# Fitting a nanobody to the helical face of a RelE/ParE toxin

This site on a type II toxin-antitoxin system RelE/ParE family toxin posed a mixed chemical problem. Its helices displayed greasy side chains, which favor burial, beside acidic ones, which are costly to take out of water without a polar partner.

Target sequence: MWDVRWSFEAESQYIDILSFWIEHNFSNTYSQKIMKAVEEAEETLSQNPYIAEEKEDCKNGIYFKYRKIVILRNFSLIYIVREAVEIVAFWDNRQDPQKLEI

Starting nanobody: QVQLVESGGGSVQAGGSLRLSCAASGSISGLNRMGWFRQAPGKEREGVAALSLAYGDTYYANSVKGRFTVSLDNAKNTVYLQMNSLKPEDTALYYCAALRITFGKRSRVEMDWYWGQGTQVTVSA

Here is the predicted structure of the unmutated complex.
Amino acid sequence: MWDVRWSFEAESQYIDILSFWIEHNFSNTYSQKIMKAVEEAEETLSQNPYIAEEKEDCKNGIYFKYRKIVILRNFSLIYIVREAVEIVAFWDNRQDPQKLEI
Amino acid sequence: QVQLVESGGGSVQAGGSLRLSCAASGSISGLNRMGWFRQAPGKEREGVAALSLAYGDTYYANSVKGRFTVSLDNAKNTVYLQMNSLKPEDTALYYCAALRITFGKRSRVEMDWYWGQGTQVTVSA
């Protein structure tokens, strides 16, 4: 079993998305669905973090590798595998929370 | 334990203004959002306005945009709702609400809602 850890930035992004949908809907319901789906994804990653294809990108001349899984068709969970599974970003590809930083 | 105390409700003629206040006390560290909901008799509670405590962003229901303004006084831990151009349809019991979202152990998230007792706003035609 792998430990699953969230960076501070990823935790902040996740909380902001949950808060946005609560405010937008004035209800917990959709945010609770997001939470359940994220918990299921964390469990899956703890058992096999290699289920997603590794990707490479370059930013400011620095190459980095990452993996991505999609939550509820609309959210991207970005992670890397080191001594633990490190979740480094979480964002909504369709909603204006994409202004959140990585 | 968070306590929310509303004030400023009352009766006003259509076109008038009221300012509601919500003072927050207790364990208020880490609150993410504060805002206002309302409920008219026989209707479901609906969101009115909200403010992010971390970023200052605001959100308004379409029915109140341009007429209502939510704001924060950090020194008093008090959120205000300025209600202008009031209509009879704005008649309701107005609740202050606060939301705490905490990232617990093993990345579990907990959501805690806190509610005031409400303040009545009545708008006469």
């Amino acid at each position: 079993m792998w430990d699953v850890r969230w960076s501070f930035e990823a935790e902040s992004q996740y909380i902001d998305i949950l808060s946005f949908w609560i405010e937008h809907n004035f209800s917990n319901t959709y945010s609770q669905k997001i939470m359940k789906a994220v918990e299921e994804a964390e469990e899956t990653l703890s058992q096999n973090p290699y289920i997603a294809e590794e990707k490479e990108d370059c930013k400011n001349g620095i190459y980095f590798k990452y993996r991505k899984i999609v939550i509820l068709r609309n959210f991207s969970l970005i992670y890397i595998v080191r001594e633990a599974v490190e979740i480094v970003a979480f964002w909504d590809n369709r909603q204006d929370p994409q202004k959140l930083e990585i | 334990q968070v306590q929310l105390v509303e004030s400023g409700g009352g009766s006003v003629q259509a076109g008038g203004s009221l300012r509601l206040s919500c003072a927050a006390s207790g364990s208020i560290s880490g609150l993410n959002r504060m805002g206002w909901f309302r409920q008219a008799p026989g209707k479901e509670r609906e969101g009115v306005a909200a403010l992010s405590l971390a970023y200052g962003d605001t959100y308004y229901a379409n029915s109140v945009k341009g007429r209502f303004t939510v704001s924060l006084d950090n020194a008093k831990n008090t959120v205000y709702l300025q209600m202008n151009s009031l209509k009879p349809e704005d008649t309701a019991l107005y609740y202050c609400a606060a939301l705490r979202i905490t990232f617990g152990k093993r990345s579990r998230v907990e959501m805690d809602w806190y509610w005031g007792q409400g303040t009545q706003v009545t708008v006469s035609a």

All structures and binding effects here came from computational prediction, not laboratory measurement. Residues are numbered sequentially along each chain, without an antibody numbering scheme.

Initially, the binder's CDR3 loop covered a hydrophobic strip including target Tyr14, Ile15, Leu18, Ile22 and Met35, while CDR1 and CDR2 faced an acidic edge formed by target Asp16 and Glu23. Each step began from the best design so far.

## CDR2 and CDR3 across the helices

Step 1 put histidine in place of Leu51, phenylalanine in place of both Tyr55 and Tyr59, and tyrosine in place of Met111, leaving a weaker predicted binder. No reliable pose emerged. Removing Tyr55's hydroxyl may have cost its hydrogen bonds to target Ser12 and Asp16, but no edit could be singled out.

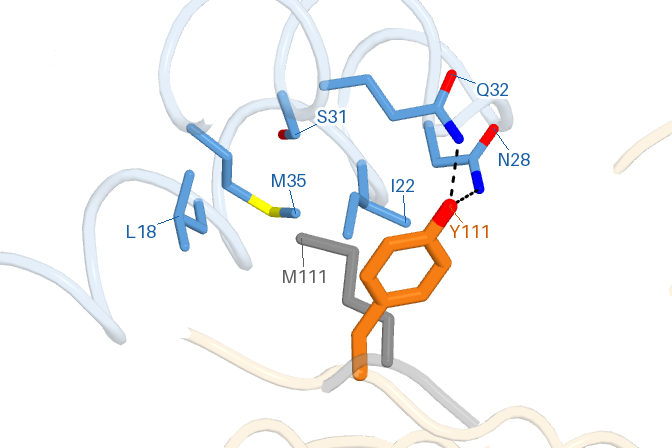
Tyrosine in place of Met111 near target Leu18, Ile22 and Met35, with the old side chain gray, the new orange and the target blue. These views use one predicted model apiece and draw its polar contacts as dashes; a bond that most other predictions lack is treated as absent in the text.

When step 2 introduced valine in place of Leu51, predicted binding was essentially unchanged. This CDR2 leucine had only grazed target Glu23, so shortening it probably sacrificed little. The edit was not kept.

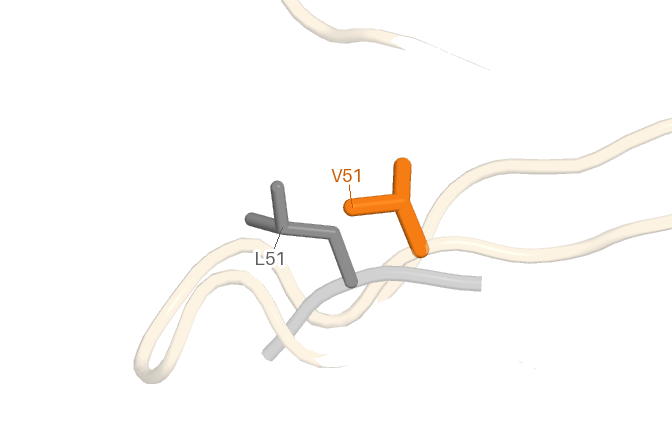
Valine in place of Leu51, with no target residue near enough to draw.

Step 3 tried alanine in place of Tyr55, tyrosine in place of Phe103, lysine in place of Arg106 and asparagine in place of Ser107. Modelled engagement waned. Binder Ser107 had hydrogen-bonded to target Glu42, but the variant's placement was too uncertain to trace what changed.

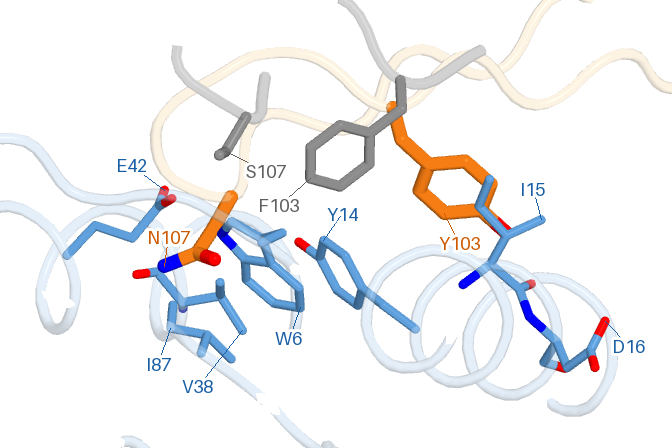
Tyrosine in place of Phe103 and asparagine in place of Ser107, overlaid on the earlier pose near target Trp6, Tyr14 and Glu42.

In step 4, with threonine in place of Tyr59, leucine in place of Phe103, histidine in place of Arg108 and valine in place of Trp113, engagement was predicted to fade. No dependable pose remained. The edits removed several large rings, including binder Trp113, which had rested on target Ile22 and hydrogen-bonded to Asn28.

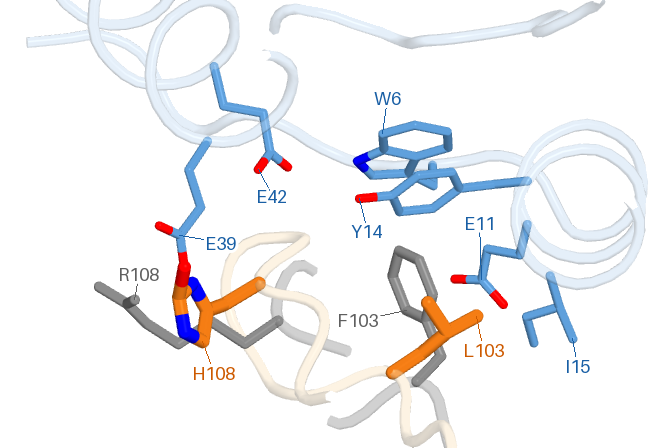
Leucine in place of Phe103 and histidine in place of Arg108, near target Trp6, Tyr14 and Glu39.

In step 5, arginine in place of both Ala50 and Thr58, serine in place of Phe103 and tryptophan in place of Val109 impaired computed binding. Binder Ala50 and Val109 already touched the target, so crowding was plausible, though no trustworthy pose confirmed it.

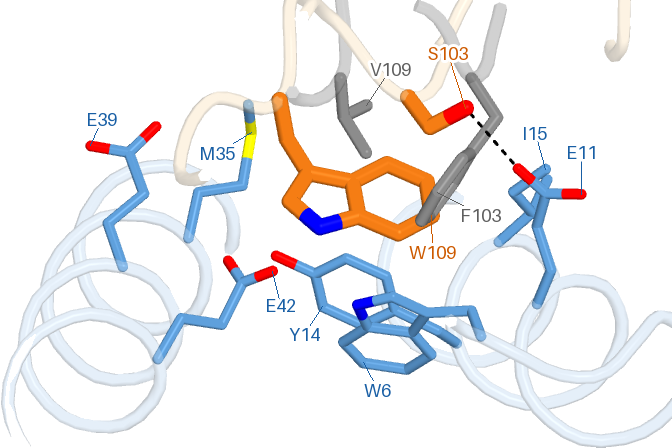
Tryptophan in place of Val109 and serine in place of Phe103, near target Trp6, Tyr14 and Met35.

Step 6, asparagine in place of Phe103 alone, was detrimental to predicted binding. This CDR3 ring had nestled among target Trp6, Glu11, Tyr14 and Ile15. The variant could not be placed reliably, suggesting that a small amide could not replace that broad nonpolar surface.

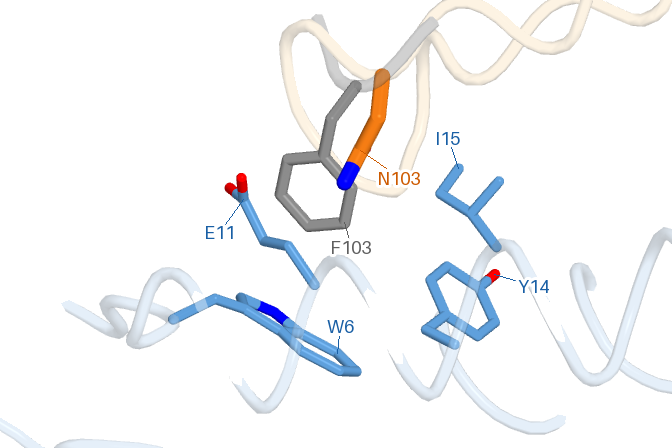
Asparagine in place of Phe103, near target Trp6, Glu11, Tyr14 and Ile15.

In step 7, leucine in place of Tyr59 left a weaker predicted binder with an uncertain pose. The CDR2 tyrosine had lain against target Glu23, where its flat, hydroxyl-tipped ring may have suited the polar surroundings better than a branched hydrocarbon.

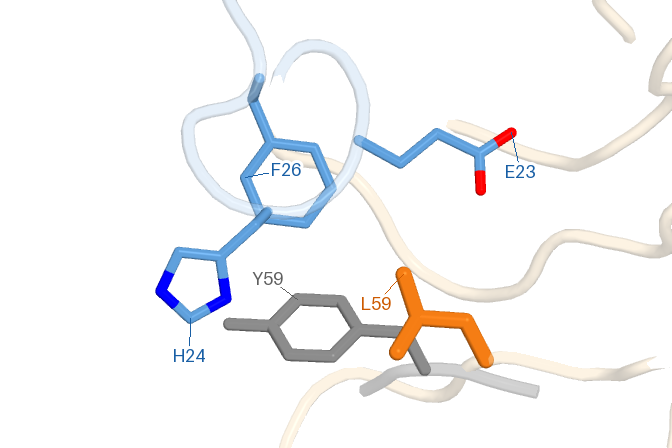
Leucine in place of Tyr59, near target Glu23, His24 and Phe26.

When step 8 introduced threonine in place of Phe103, modelled binding weakened and no clear pose emerged. Like asparagine, threonine was probably too small and polar for the patch around target Trp6 and Tyr14.

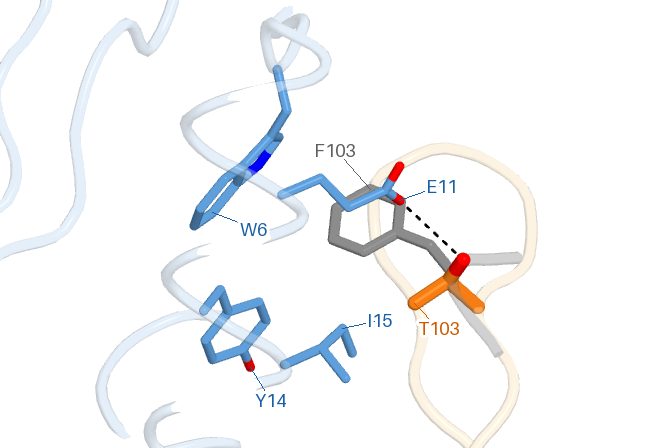
Threonine in place of Phe103, near target Trp6, Glu11, Tyr14 and Ile15.

## CDR1 and the acidic edge

With threonine in place of Arg33 in step 9, predicted engagement intensified greatly. Arginine had pressed against target Ser19 and Glu23 without forming a salt bridge, despite its complementary charge. Threonine both touched Glu23 and hydrogen-bonded to it, suggesting that a short, well-placed donor mattered more than charge. This became the best design so far.

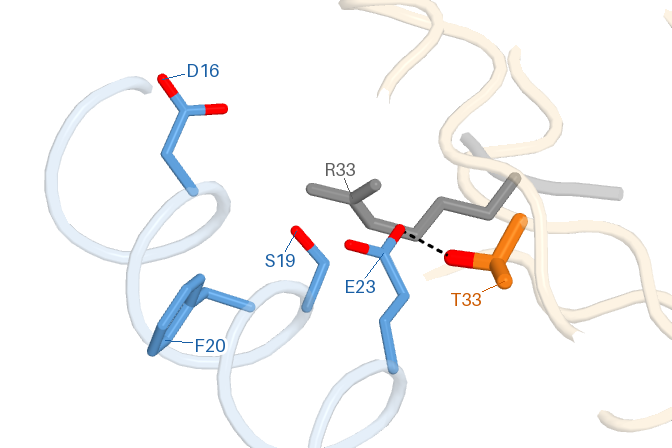
Threonine in place of Arg33, near target Asp16, Ser19, Phe20 and Glu23.

## The hydrophobic strip and its borders

In step 10, with valine in place of Thr102, engagement was expected to remain steady. This CDR3 threonine had only brushed target Ile15, and the similarly shaped valine made no lasting contact. Threonine stayed.

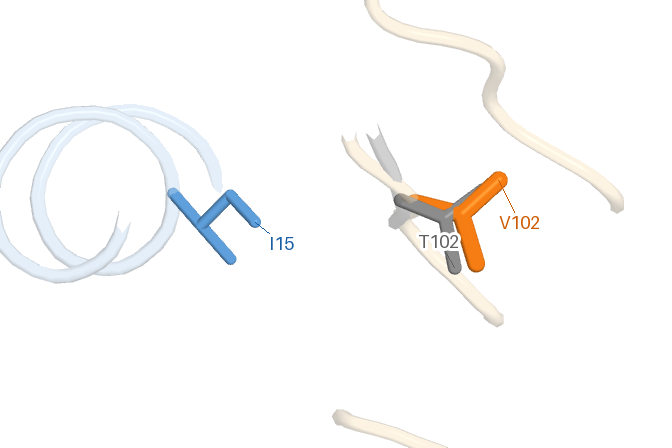
Valine in place of Thr102, near target Ile15.

In step 11, isoleucine in place of Leu51, tyrosine in place of Leu99, aspartate in place of Ile101 and phenylalanine in place of Met111 severely impaired predicted binding. No reliable pose survived. Binder Ile101 had covered target Ile15, Leu18 and Ser19, so burying a charge there was one plausible cause.

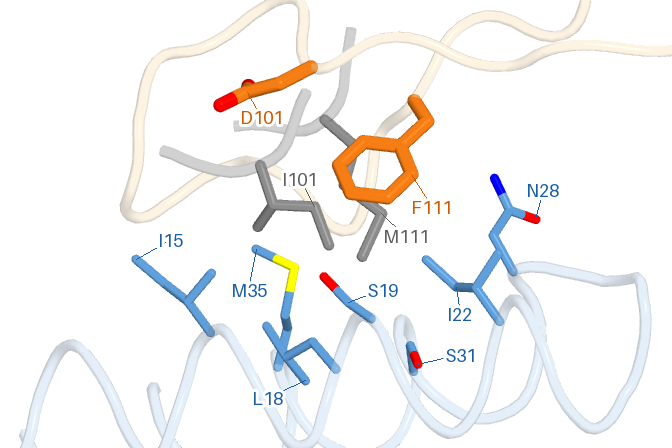
Phenylalanine in place of Met111 and aspartate in place of Ile101, near target Ile15, Leu18, Ile22 and Met35.

Step 12 combined glutamate in place of Thr33, methionine in place of Tyr59, tyrosine in place of Leu99 and alanine in place of Ser107, and was highly detrimental to modelled binding. Binder Glu33 traded the hydrogen bond to target Glu23 for a close approach of like charges, probably a repulsive one. Binder Ala50 also lost touch with target Glu23 and Phe26, so the damage may have been shared.

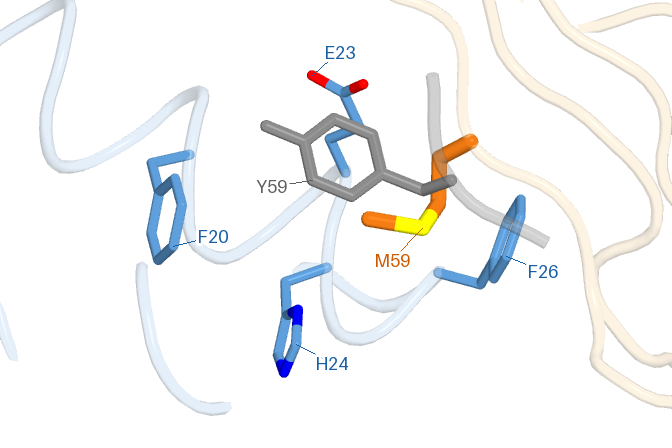
Methionine in place of Tyr59, near target Phe20, Glu23, His24 and Phe26.

In step 13, phenylalanine in place of Val109 left a far weaker predicted binder. The ring kept valine's contacts with target Tyr14, Leu18 and Met35 and added Ile15. However, binder Ile101 lost target Ile15, and binder Phe103 lost target Tyr14. The extra bulk apparently displaced its CDR3 neighbors.

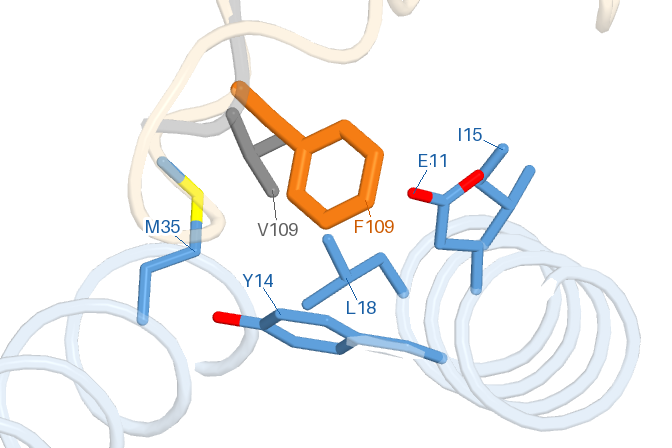
Phenylalanine in place of Val109, near target Tyr14, Ile15, Leu18 and Met35.

When step 14 introduced arginine in place of Ser107, computed binding was essentially unchanged. Serine had skimmed target Val4, Trp6 and Glu42, whereas arginine leaned on Val4 and hydrogen-bonded to its backbone. The cost of immobilizing a long side chain perhaps offset that gain. Serine stayed.

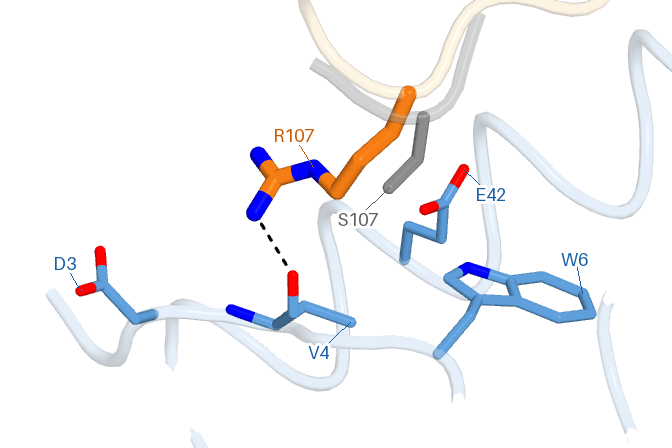
Arginine in place of Ser107, near target Asp3, Val4, Trp6 and Glu42.

## Where the loops share a helix

Step 15 put arginine in place of Thr33, proline in place of Ser52, leucine in place of Tyr55 and histidine in place of Ile101. Predicted engagement waned sharply, leaving no credible pose. Giving up Thr33's hydrogen bond to target Glu23 probably contributed, though proline could also have distorted CDR2.

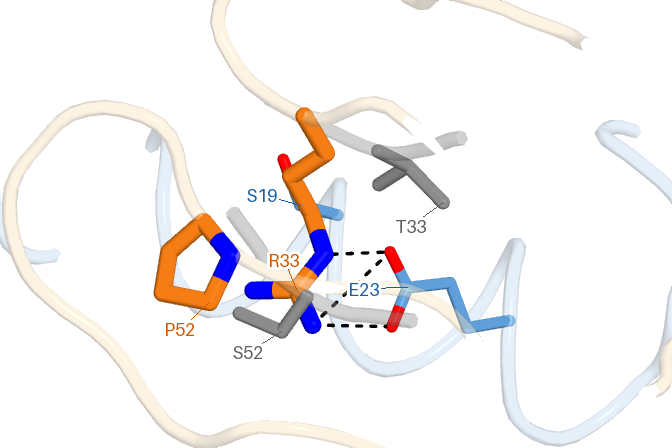
Arginine in place of Thr33 and proline in place of Ser52, near target Ser19 and Glu23.

Step 16 put phenylalanine in place of Tyr55, leucine in place of Ile101, arginine in place of Lys105 and isoleucine in place of Met111. Engagement was predicted to intensify, making this the best design so far. Binder Leu101 kept isoleucine's contacts and reached target Ile22, while binder Ile111 exchanged target Leu18 for Asn28. Binder Phe55 still lay against target Asp16 without the hydrogen bond, and binder Arg105 made no stable contact. A closer fit along the strip was plausible, but no edit was tested alone.

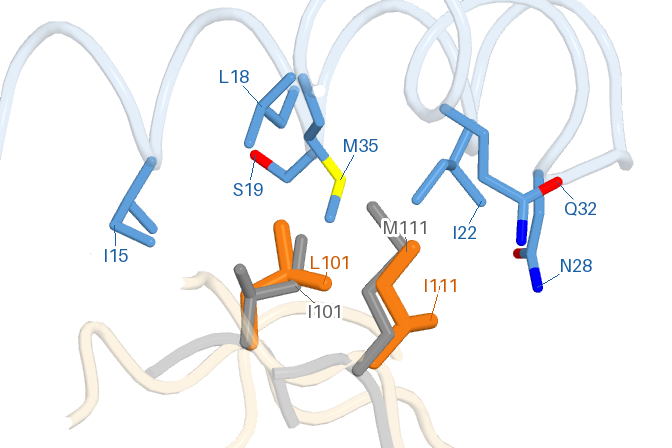
Leucine in place of Ile101 and isoleucine in place of Met111, near target Leu18, Ile22, Asn28 and Met35.

In step 17, serine in place of Asn32, threonine in place of Ser52, phenylalanine in place of Tyr59 and isoleucine in place of Leu101 greatly impaired predicted binding. Binder Thr52 gained a hydrogen bond to target Glu23, but Phe59 lost target His24, Ile101 lost target Ile22, and Phe55 lost target Asp16. These scattered packing losses seemingly outweighed the new bond.

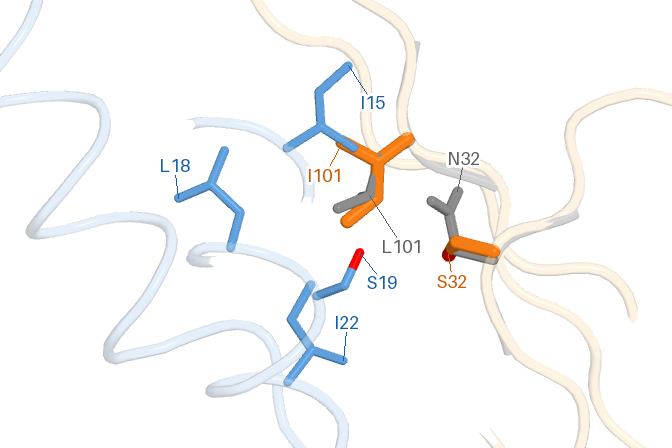
Isoleucine in place of Leu101 and serine in place of Asn32, near target Ile15, Leu18, Ser19 and Ile22.

## The whole interface

The overall best design came from step 16 and was predicted to bind far better than the start. It carried the new residues Thr33, Phe55, Leu101, Arg105 and Ile111.

Final nanobody: QVQLVESGGGSVQAGGSLRLSCAASGSISGLNTMGWFRQAPGKEREGVAALSLAFGDTYYANSVKGRFTVSLDNAKNTVYLQMNSLKPEDTALYYCAALRLTFGRRSRVEIDWYWGQGTQVTVSA

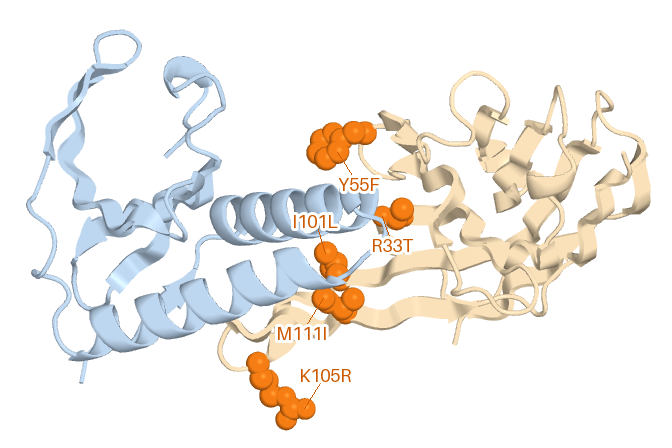
The final complex, with the target pale blue, the binder pale orange and side chains that differ from the start as orange spheres.

Along the target's hydrophobic strip, the predictions favored moderately sized aliphatic binder residues at Leu99, Leu101, Val109 and Ile111, flanked by the rings of Phe103 and Trp113. Of these, only Phe103 and Val109 were probed by single edits. Against target Glu23, they favored a short hydrogen-bond donor at binder position 33 and tyrosine at 59. In the final model, binder Ser107 and Arg108 added polar links to target Glu42 and Glu39, respectively.

The predictions argued against small polar side chains at binder position 103, extra bulk at 109, arginine at 33 and leucine at 59. Less certainly, since the edits came in groups, they also disfavored acidic side chains at 33 or 101.